Target, a barstar (barnase inhibitor) domain-containing protein from Intrasporangiaceae: MRVLNDRVDLDGLIADAVEEGRQVQVIPGRATKQATLEAFSQELNFPEWFGMNLDALADCLDTLARESEGEWEIVWDGIAELRRDDPRAAAGIESILRELNDEHPKVHVTLINR

Starting binder, an antibody Fv: VH: QVQLQQSGAELVKPGASVKLSCKASGYSYGADIDYWVKQRPGQGLEWIGEIGHRKGDTNFNEKFKSKATLTVDKSSSTAYMQLSSLTSEDSAVYYCTRDHEGHYWGQGTLVTVSA VL: DIQMTQSPASLSVSVGETVTITCRASENIDFSIAWYQQKQGKSPQLLVYAADYRQDGVPSRFSGSGSGTQYSLKINSLQSEDFGSYYCQHDYGTSLTFGGGTKLEIK

Folding the sequences together gives this model.
């Protein structure tokens, strides 16, 4: 898992991932835990019964990784606001994404600290 | 795994120019940024500037804008820094660093400016 | 330009002690801070980035913390290999500045 700063060329990062044959999903930054979980659910098409908690996030991401065909680049762009306003939630989500990245060779996670 | 190999030590006269190189071994993506850092003997680290590999766009510490010129050769994954109008103040170790999957630093290039 | 004030400039401590090094930015840098260790005659090595993300291979006794303008690097139970110089560095916005450094010496 990599964590990049606000200088990142996001268009270049996406182009590089696509050239590597990866599907790219960008999750926008949000100020609250609930809004952040909603953004993940919307961008990754989680089921309507998604529980809106960290355990549910981990389960849905694990299912995505196991059932996906091909490779993925998941970009959480704009983590600074949640880190400032709800540091426990930010740390929890980071831990889940690190585990996803480390345990699933087909899934690549990038965080952008901005 | 990326490794950064910098060019060899330089002994140069005041008023001359020198061009330092920093070559990556391994595959390098176009989103990479090369940073250049100066360290005088027994002193701290100073950022000189940076260059993006994909667009060749640069950003400089104001102190070094007229001193340093940065370029990249994407086909060889090599970044270059030219230092002009050398003085004894330019005697230092110069590092390149690259923000890729991890933070990589070159071994440094010693530049000695001596009359 | 954002100034980084790093303190202390030097520390003399014994193996097994806990050390805290601080950096204050002149304005908010929103977790855009890295910490480096430099052994004499060697290139700097990244320890922590984005305020509290530990680089792979760095021992868990190193930890970063902070927000806004105030950041710290903590070294728990100092080991003999931890002596050397430490630098903070911000990369917020369009500038990049190193702190003045902290020389960590054996007492």
């Amino acid at each position: 898992m990599r964590v990049l700063n606000d200088r990142v060329d996001l268009d270049g990062l996406i182009a590089d991932a696509v050239e590597e044959g990866r599907q790219v999903q960008v999750i926008p930054g949000r100020a609250t835990k609930q809004a952040t979980l909603e953004a993940f659910s919307q961008e990754l098409n989680f089921p309507e019964w998604f529980g809106m908690n960290l355990d549910a996030l981990a389960d849905c991401l694990d299912t995505l990784a196991r059932e996906s065909e091909g490779e993925w680049e998941i970009v959480w762009d704009g983590i600074a606001e949640l880190r400032r306003d709800d540091p426990r939630a930010a740390a929890g989500i980071e831990s889940i994404l690190r585990e996803l990245n480390d345990e699933h060779p087909k899934v690549h996670v990038t965080l952008i600290n901005r | 795994q990326v490794q950064l190999q910098q060019s060899g030590a330089e002994l140069v006269k005041p008023g001359a120019s020198v061009k330092l190189s920093c070559k990556a071994s391994g595959y390098s993506y176009g989103a990479d940024i090369d940073y250049w850092v100066k360290q005088r003997p027994g002193q701290g680290l100073e950022w000189i500037g940076e260059i993006g590999h994909r667009k060749g766009d640069t950003n400089f510490n104001e102190k070094f804008k007229s001193k340093a010129t940065l370029t990249v050769d994407k086909s060889s994954s090599t970044a270059y820094m030219q230092l002009s109008s050398l003085t004894s103040e330019d005697s230092a170790v110069y590092y390149c660093t690259r923000d890729h999957e991890g933070h990589y630093w070159g071994q440094g290039t010693l530049v000695t400016v001596s009359a | 330009d954002i100034q980084m004030t790093q303190s202390p400039a030097s520390l003399s401590v014994s193996v097994g002690e806990t050390v805290t090094i601080t950096c204050r930015a002149s304005e908010n840098i929103d977790f855009s801070i890295a910490w480096y260790q430099q052994k004499q005659g060697k290139s700097p090595q990244l320890l922590v980035y984005a305020a509290d993300y530990r680089q792979d291979g760095v021992p868990s006794r190193f930890s970063g913390s902070g927000s806004g303008t105030q950041y710290s690097l903590k070294i728990n139970s100092l080991q003999s290999e931890d002596f050397g110089s430490y630098y903070c560095q911000h990369d917020y916005g369009t500038s990049l500045t190193f702190g003045g450094g902290t020389k960590l010496e054996i007492k």

The site comprises an N-terminal strand and loop (V3, N5, D6, R7), a helix (G12, L13, D16), helical R83, R84 and E94, and the C-terminal stretch (L111, N113). Target residues are unprefixed, H: and L: mark the binder's heavy and light chains, and numbering is sequential along each chain. All structures and binding effects are computed, not measured, and may be mistaken. The baseline is the best design so far.

The first variant combines L:Y53F and L:Y92S. L:Y53 rests against V3, E94 and L111, while L:Y92 grazes D6 and R7. The predicted change in binding is an increase, and both swaps enter the baseline. L:F53 keeps those contacts and adds M1, while L:S92 stays peripheral. This largely nonpolar patch may prefer a ring without a hydroxyl, although neither swap is isolated.

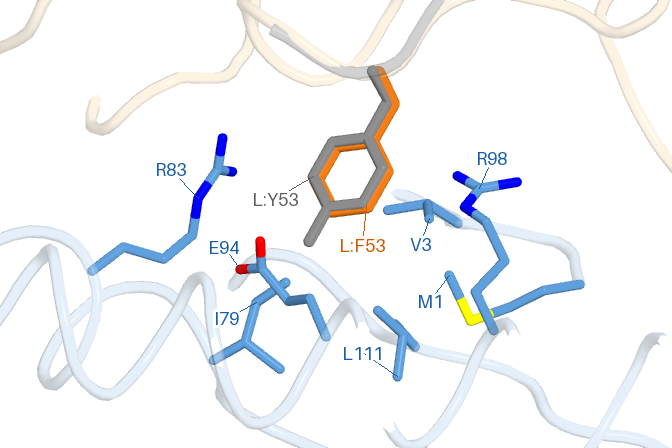
L:Y53F near M1, V3, E94 and L111, with the old side chain gray, the new one orange and target residues blue. Here and below, any dashes link polar atoms that lie close in one sampled model; some don't hold up in repeat predictions, and the text doesn't count them.

L:S32V and L:S92T replace a serine that hydrogen-bonds to N113 and another lying near D6 and R7. This variant is predicted to be far less able to bind, and the baseline stands. L:V32 meets N5 but lacks a hydroxyl for N113, and L:T92 has no stable contact. Lost backbone hydrogen bonds to N5 and D6 may add to the cost.

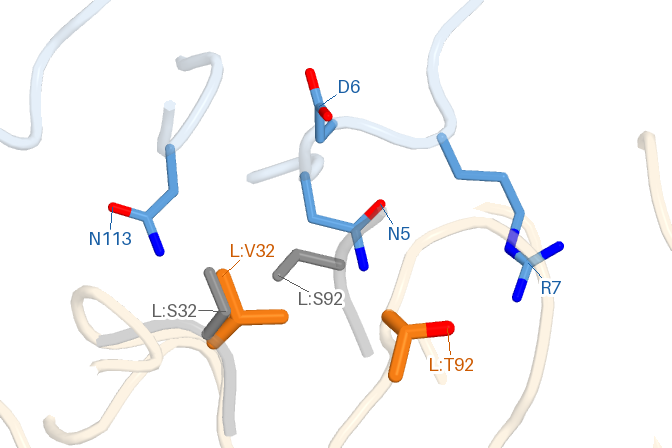
L:S32V and L:S92T with N5, D6, R7 and N113.

H:R54Y accompanies L:L96I. H:R54 forms a salt bridge with D9 and lies against G12, while L:L96 contacts R7. In the model, the pair renders the binder about as sticky as before, and is not adopted. H:Y54 spreads over D9, D11, G12 and A15, and L:I96 retains R7. Broader packing and a new H:K55 bridge to D11 may offset the lost charge pair.

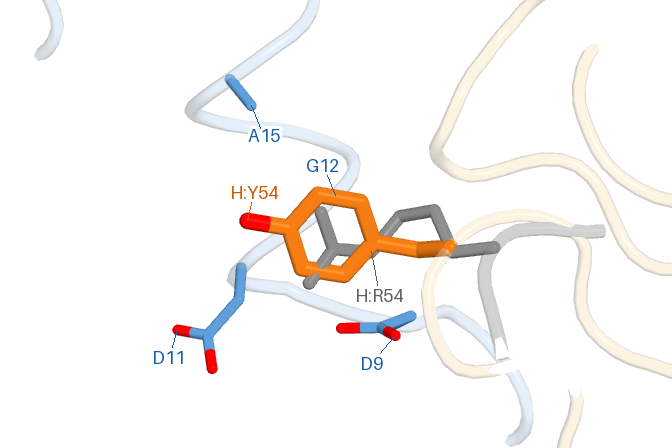
H:R54Y with D9, D11, G12 and A15.

H:S28Q alters a residue without stable target contact, and H:R54K shortens the partner of D9. The computed verdict is essentially unchanged binding, so the baseline stays. H:Q28 remains unengaged, while H:K54 pairs with D16 instead. New H:Y29 contacts with R2 and A17 perhaps balance those H:A31 loses along the helix.

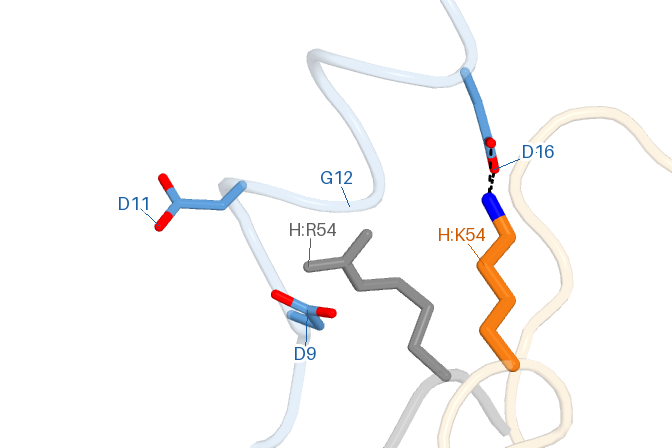
H:R54K with D9, D11, G12 and D16.

H:E101V and L:F31Y change a glutamate skirting R2 and a ring lying against R83 and R84. Affinity is estimated to be lower than the baseline's. L:Y31 keeps its packing and hydrogen-bonds to the R83 backbone, while H:V101 hardly reaches V3 and N5. Removing an acid near R2 might matter, but the contacts offer no clear explanation.

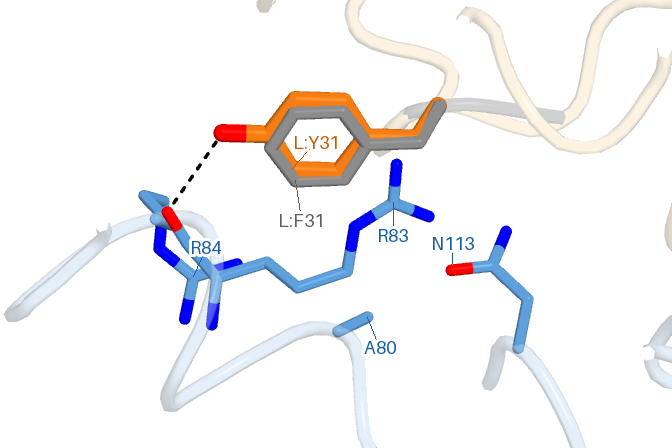
L:F31Y with A80, R83, R84 and N113.

Next come H:Y29H and H:D99E. H:Y29 only brushes D16, as H:D99 does L4, N5 and R7. Following these swaps, the binder is expected to bind more tightly, and both are carried forward. H:E99 forms a salt bridge with R7, whereas H:H29 remains marginal. Glutamate's extra methylene plausibly brings its charge within reach, though the histidine may also contribute.

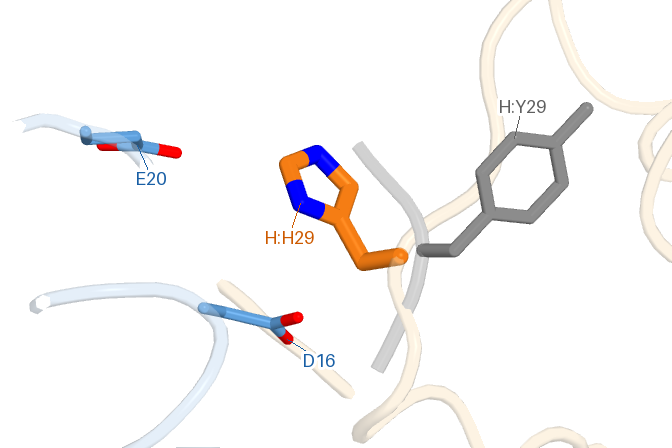
H:Y29H with D16 and E20.

L:S32N and L:F53Y alter the serine bonded to N113 and the ring covering V3, E94 and L111. The modelled change in binding is a decrease, and neither is kept. L:N32 preserves the hydrogen bond, but L:Y53 loses L111 and H:A31 loses its bond to D16. The restored hydroxyl may suit the nonpolar patch poorly, or the larger asparagine may disturb the fit.

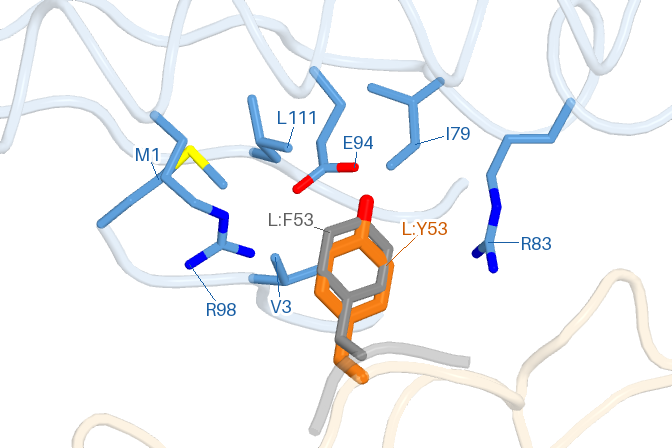
L:F53Y with V3, E94 and L111.

H:A31S is paired with H:R54Y. H:A31 sits against G12 and L13 with a backbone hydrogen bond to D16, and H:R54 bridges to D9. The variant is predicted to be less able to bind, and is dropped. H:S31 adds a bond to D16, and H:Y54 again trades charge pairing for packing. Since that tyrosine appears tolerated on an earlier baseline, suspicion falls on the polar serine beside L13.

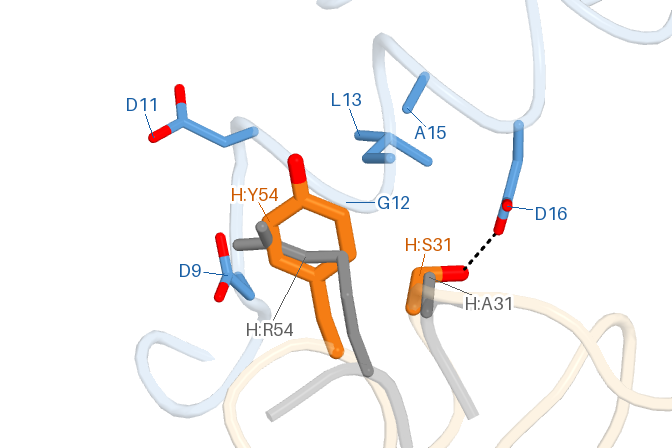
H:A31S and H:R54Y with D9, G12, L13 and D16.

H:Y35R and L:D52L replace a tyrosine grazing R7 and an aspartate that pairs with R83 but lies near the like-charged E94. In the model, they render the binder far less sticky than the baseline. The binder shifts on the target: L:L52 merely leans on R83, H:R35 scarcely meets N5, and H:E99 loses its bridge to R7. Disrupted charge pairing at both target arginines is a likely cause.

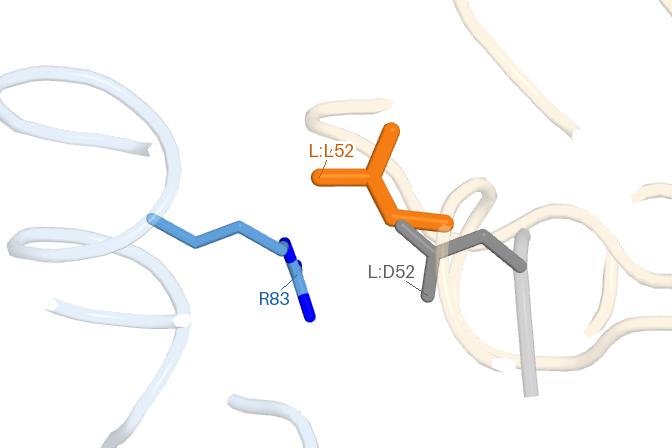
L:D52L with R83.

H:R54K and L:F31Y now appear together, changing the arginine at D9 and G12 and the ring against A80, R83 and R84. The computed verdict is greatly reduced binding, leaving the baseline in place. H:K54 finds no salt bridge this time, and L:Y31 bonds to the R83 backbone but loses A80. Both may contribute, as the lysine goes uncompensated and the tyrosine again accompanies a decline.

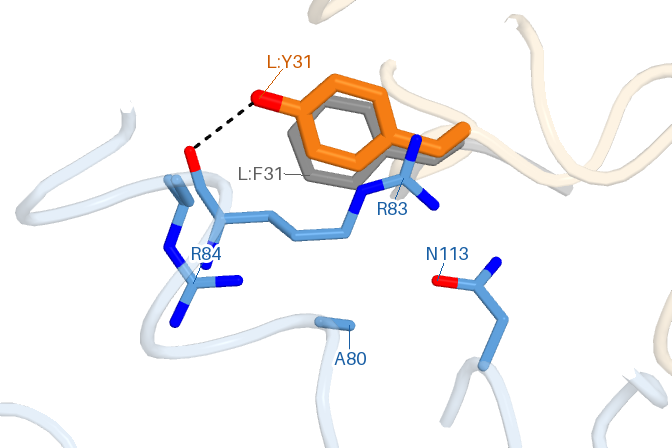
L:F31Y beside A80, R83 and R84.

H:E101D and L:G93K modify the glutamate at the edge of R2 and a glycine with a backbone hydrogen bond to D6. Affinity is estimated to be higher, and this variant becomes the baseline. H:D101 forms a salt bridge with R2, while L:K93 keeps the backbone bond and also lies against D6. A better-placed carboxylate, added packing, or both could explain the gain.

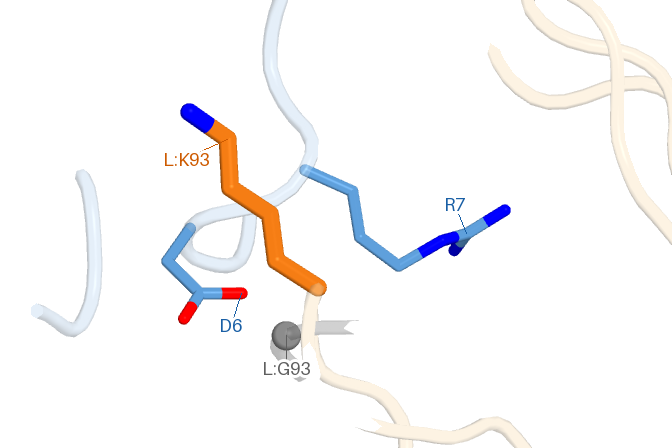
L:G93K with D6 and R7.

L:F31L and L:Y49R remove two rings, one against R83 and R84 and the other, in the framework, against V3. Following these swaps, the binder is expected to bind far less tightly than the baseline. L:L31 loses R84, and although L:R49 engages V3 and L4, heavy-chain contacts with R7, L13 and D16 disappear. Leucine probably covers arginines less well than a flat ring, and the new charge may unsettle its neighbours.

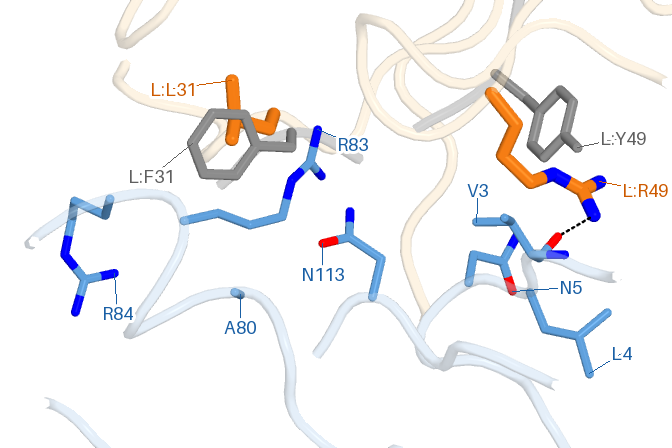
L:F31L and L:Y49R with V3, L4, R83 and R84.

H:H100F and L:S92P replace a histidine brushing R2 and L4 and a serine that now hydrogen-bonds to D6. The predicted change in binding is a large decrease, and both are discarded. H:F100 gains packing with R2 and L13, but L:P92 and L:K93 make no hydrogen bond to D6, and L:S32 releases N113. Proline, lacking a hydroxyl and an amide hydrogen, may disrupt this polar network.

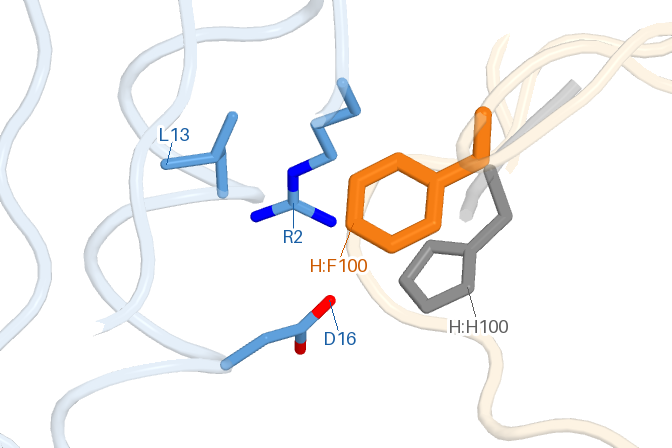
H:H100F with R2, L13 and D16.

H:R54G is combined with L:D91Y. H:R54 engages D9, D11 and G12, and L:D91 has a backbone hydrogen bond to N5. The variant is predicted to be far less able to bind than the baseline. H:G54 has no lasting contact, while L:Y91 keeps its bond and presses against N5 and R7. Deleting the arginine side chain is probably costly, though the new ring may also crowd the loop, where L:S92 loses D6.

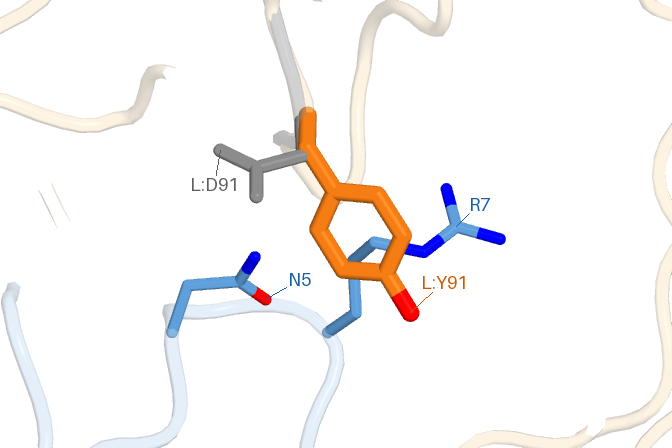
L:D91Y with N5 and R7.

L:F53Y and L:L96I alter the ring on V3, E94 and L111 and the leucine against R7. In the model, they render the binder less sticky, and are not retained. L:I96 keeps R7, but L:Y53 again loses L111, and polar links to R2, N5 and D6 lapse. Because L:L96I also occurs in a neutral variant, the hydroxyl is the likelier liability.

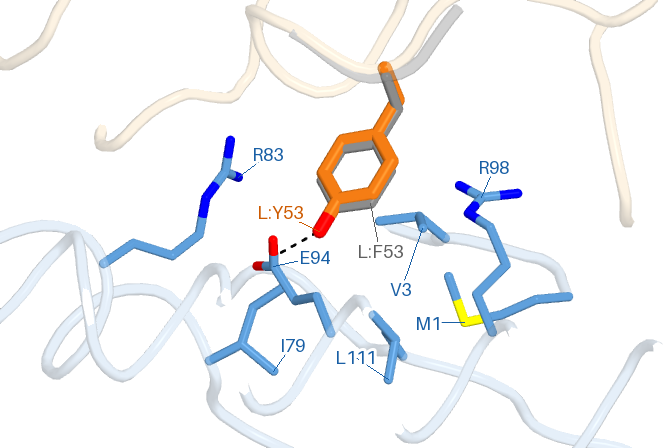
L:F53Y beside M1, V3, E94 and L111.

H:H100W and L:F31W enlarge the histidine near R2 and L4 and the ring on R83 and R84. The computed verdict is reduced binding, and the baseline holds. H:W100 stays peripheral and L:W31 adds A80, but L:A50 and L:S92 lose their hydrogen bonds to R83 and D6, respectively. The extra bulk may displace existing contacts.

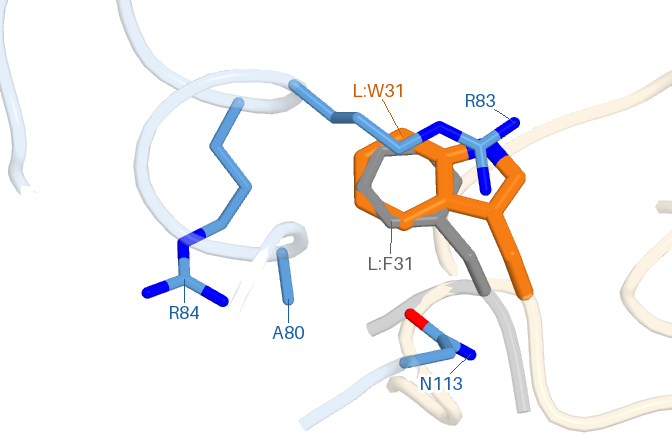
L:F31W with A80, R83, R84 and N113.

The best design carries H:Y29H, H:D99E, H:E101D, L:Y53F, L:Y92S and L:G93K, and is predicted to bind far better than the start, with a confidently modelled interface.

Final sequence: VH: QVQLQQSGAELVKPGASVKLSCKASGYSHGADIDYWVKQRPGQGLEWIGEIGHRKGDTNFNEKFKSKATLTVDKSSSTAYMQLSSLTSEDSAVYYCTREHDGHYWGQGTLVTVSA VL: DIQMTQSPASLSVSVGETVTITCRASENIDFSIAWYQQKQGKSPQLLVYAADFRQDGVPSRFSGSGSGTQYSLKINSLQSEDFGSYYCQHDSKTSLTFGGGTKLEIK

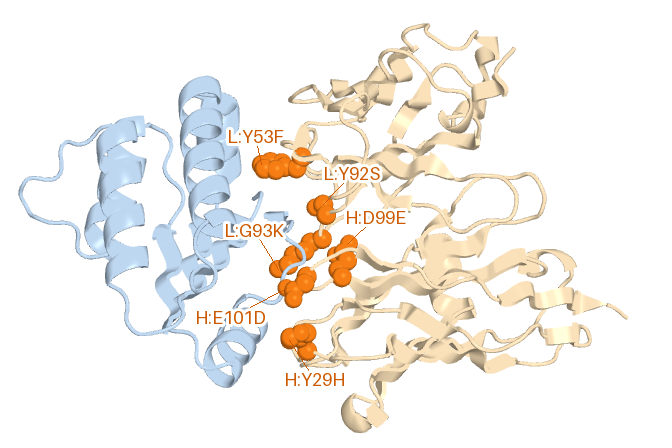
The final complex, with the target pale blue, the binder pale orange and side chains that differ from the start as orange spheres.

The predictions favor a binder that meets the target's arginines with acids: H:E50 and H:E99 at R7, H:D101 at R2, L:D52 at R83 and L:D30 at R84. They favor phenylalanine at L:53, over V3 and L111, and at L:31, against R83 and R84. Small residues appear to suit the close contacts, with serines at L:32 and L:92 bonding to N113 and D6 and alanine at H:31 beside L13, while L:K93 adds packing at D6. H:54 seems to need a side chain that reaches the surface from D9 to D16, with arginine retained and tyrosine or lysine tolerated only in some pairings.

Because every variant carries two swaps, these individual preferences are inferences. With that caveat, the predictions argue against removing the paired acids, introducing arginine at H:35 or L:49, adding hydroxyls to the two phenylalanines, placing proline at L:92, and adding bulk at the expense of existing hydrogen bonds.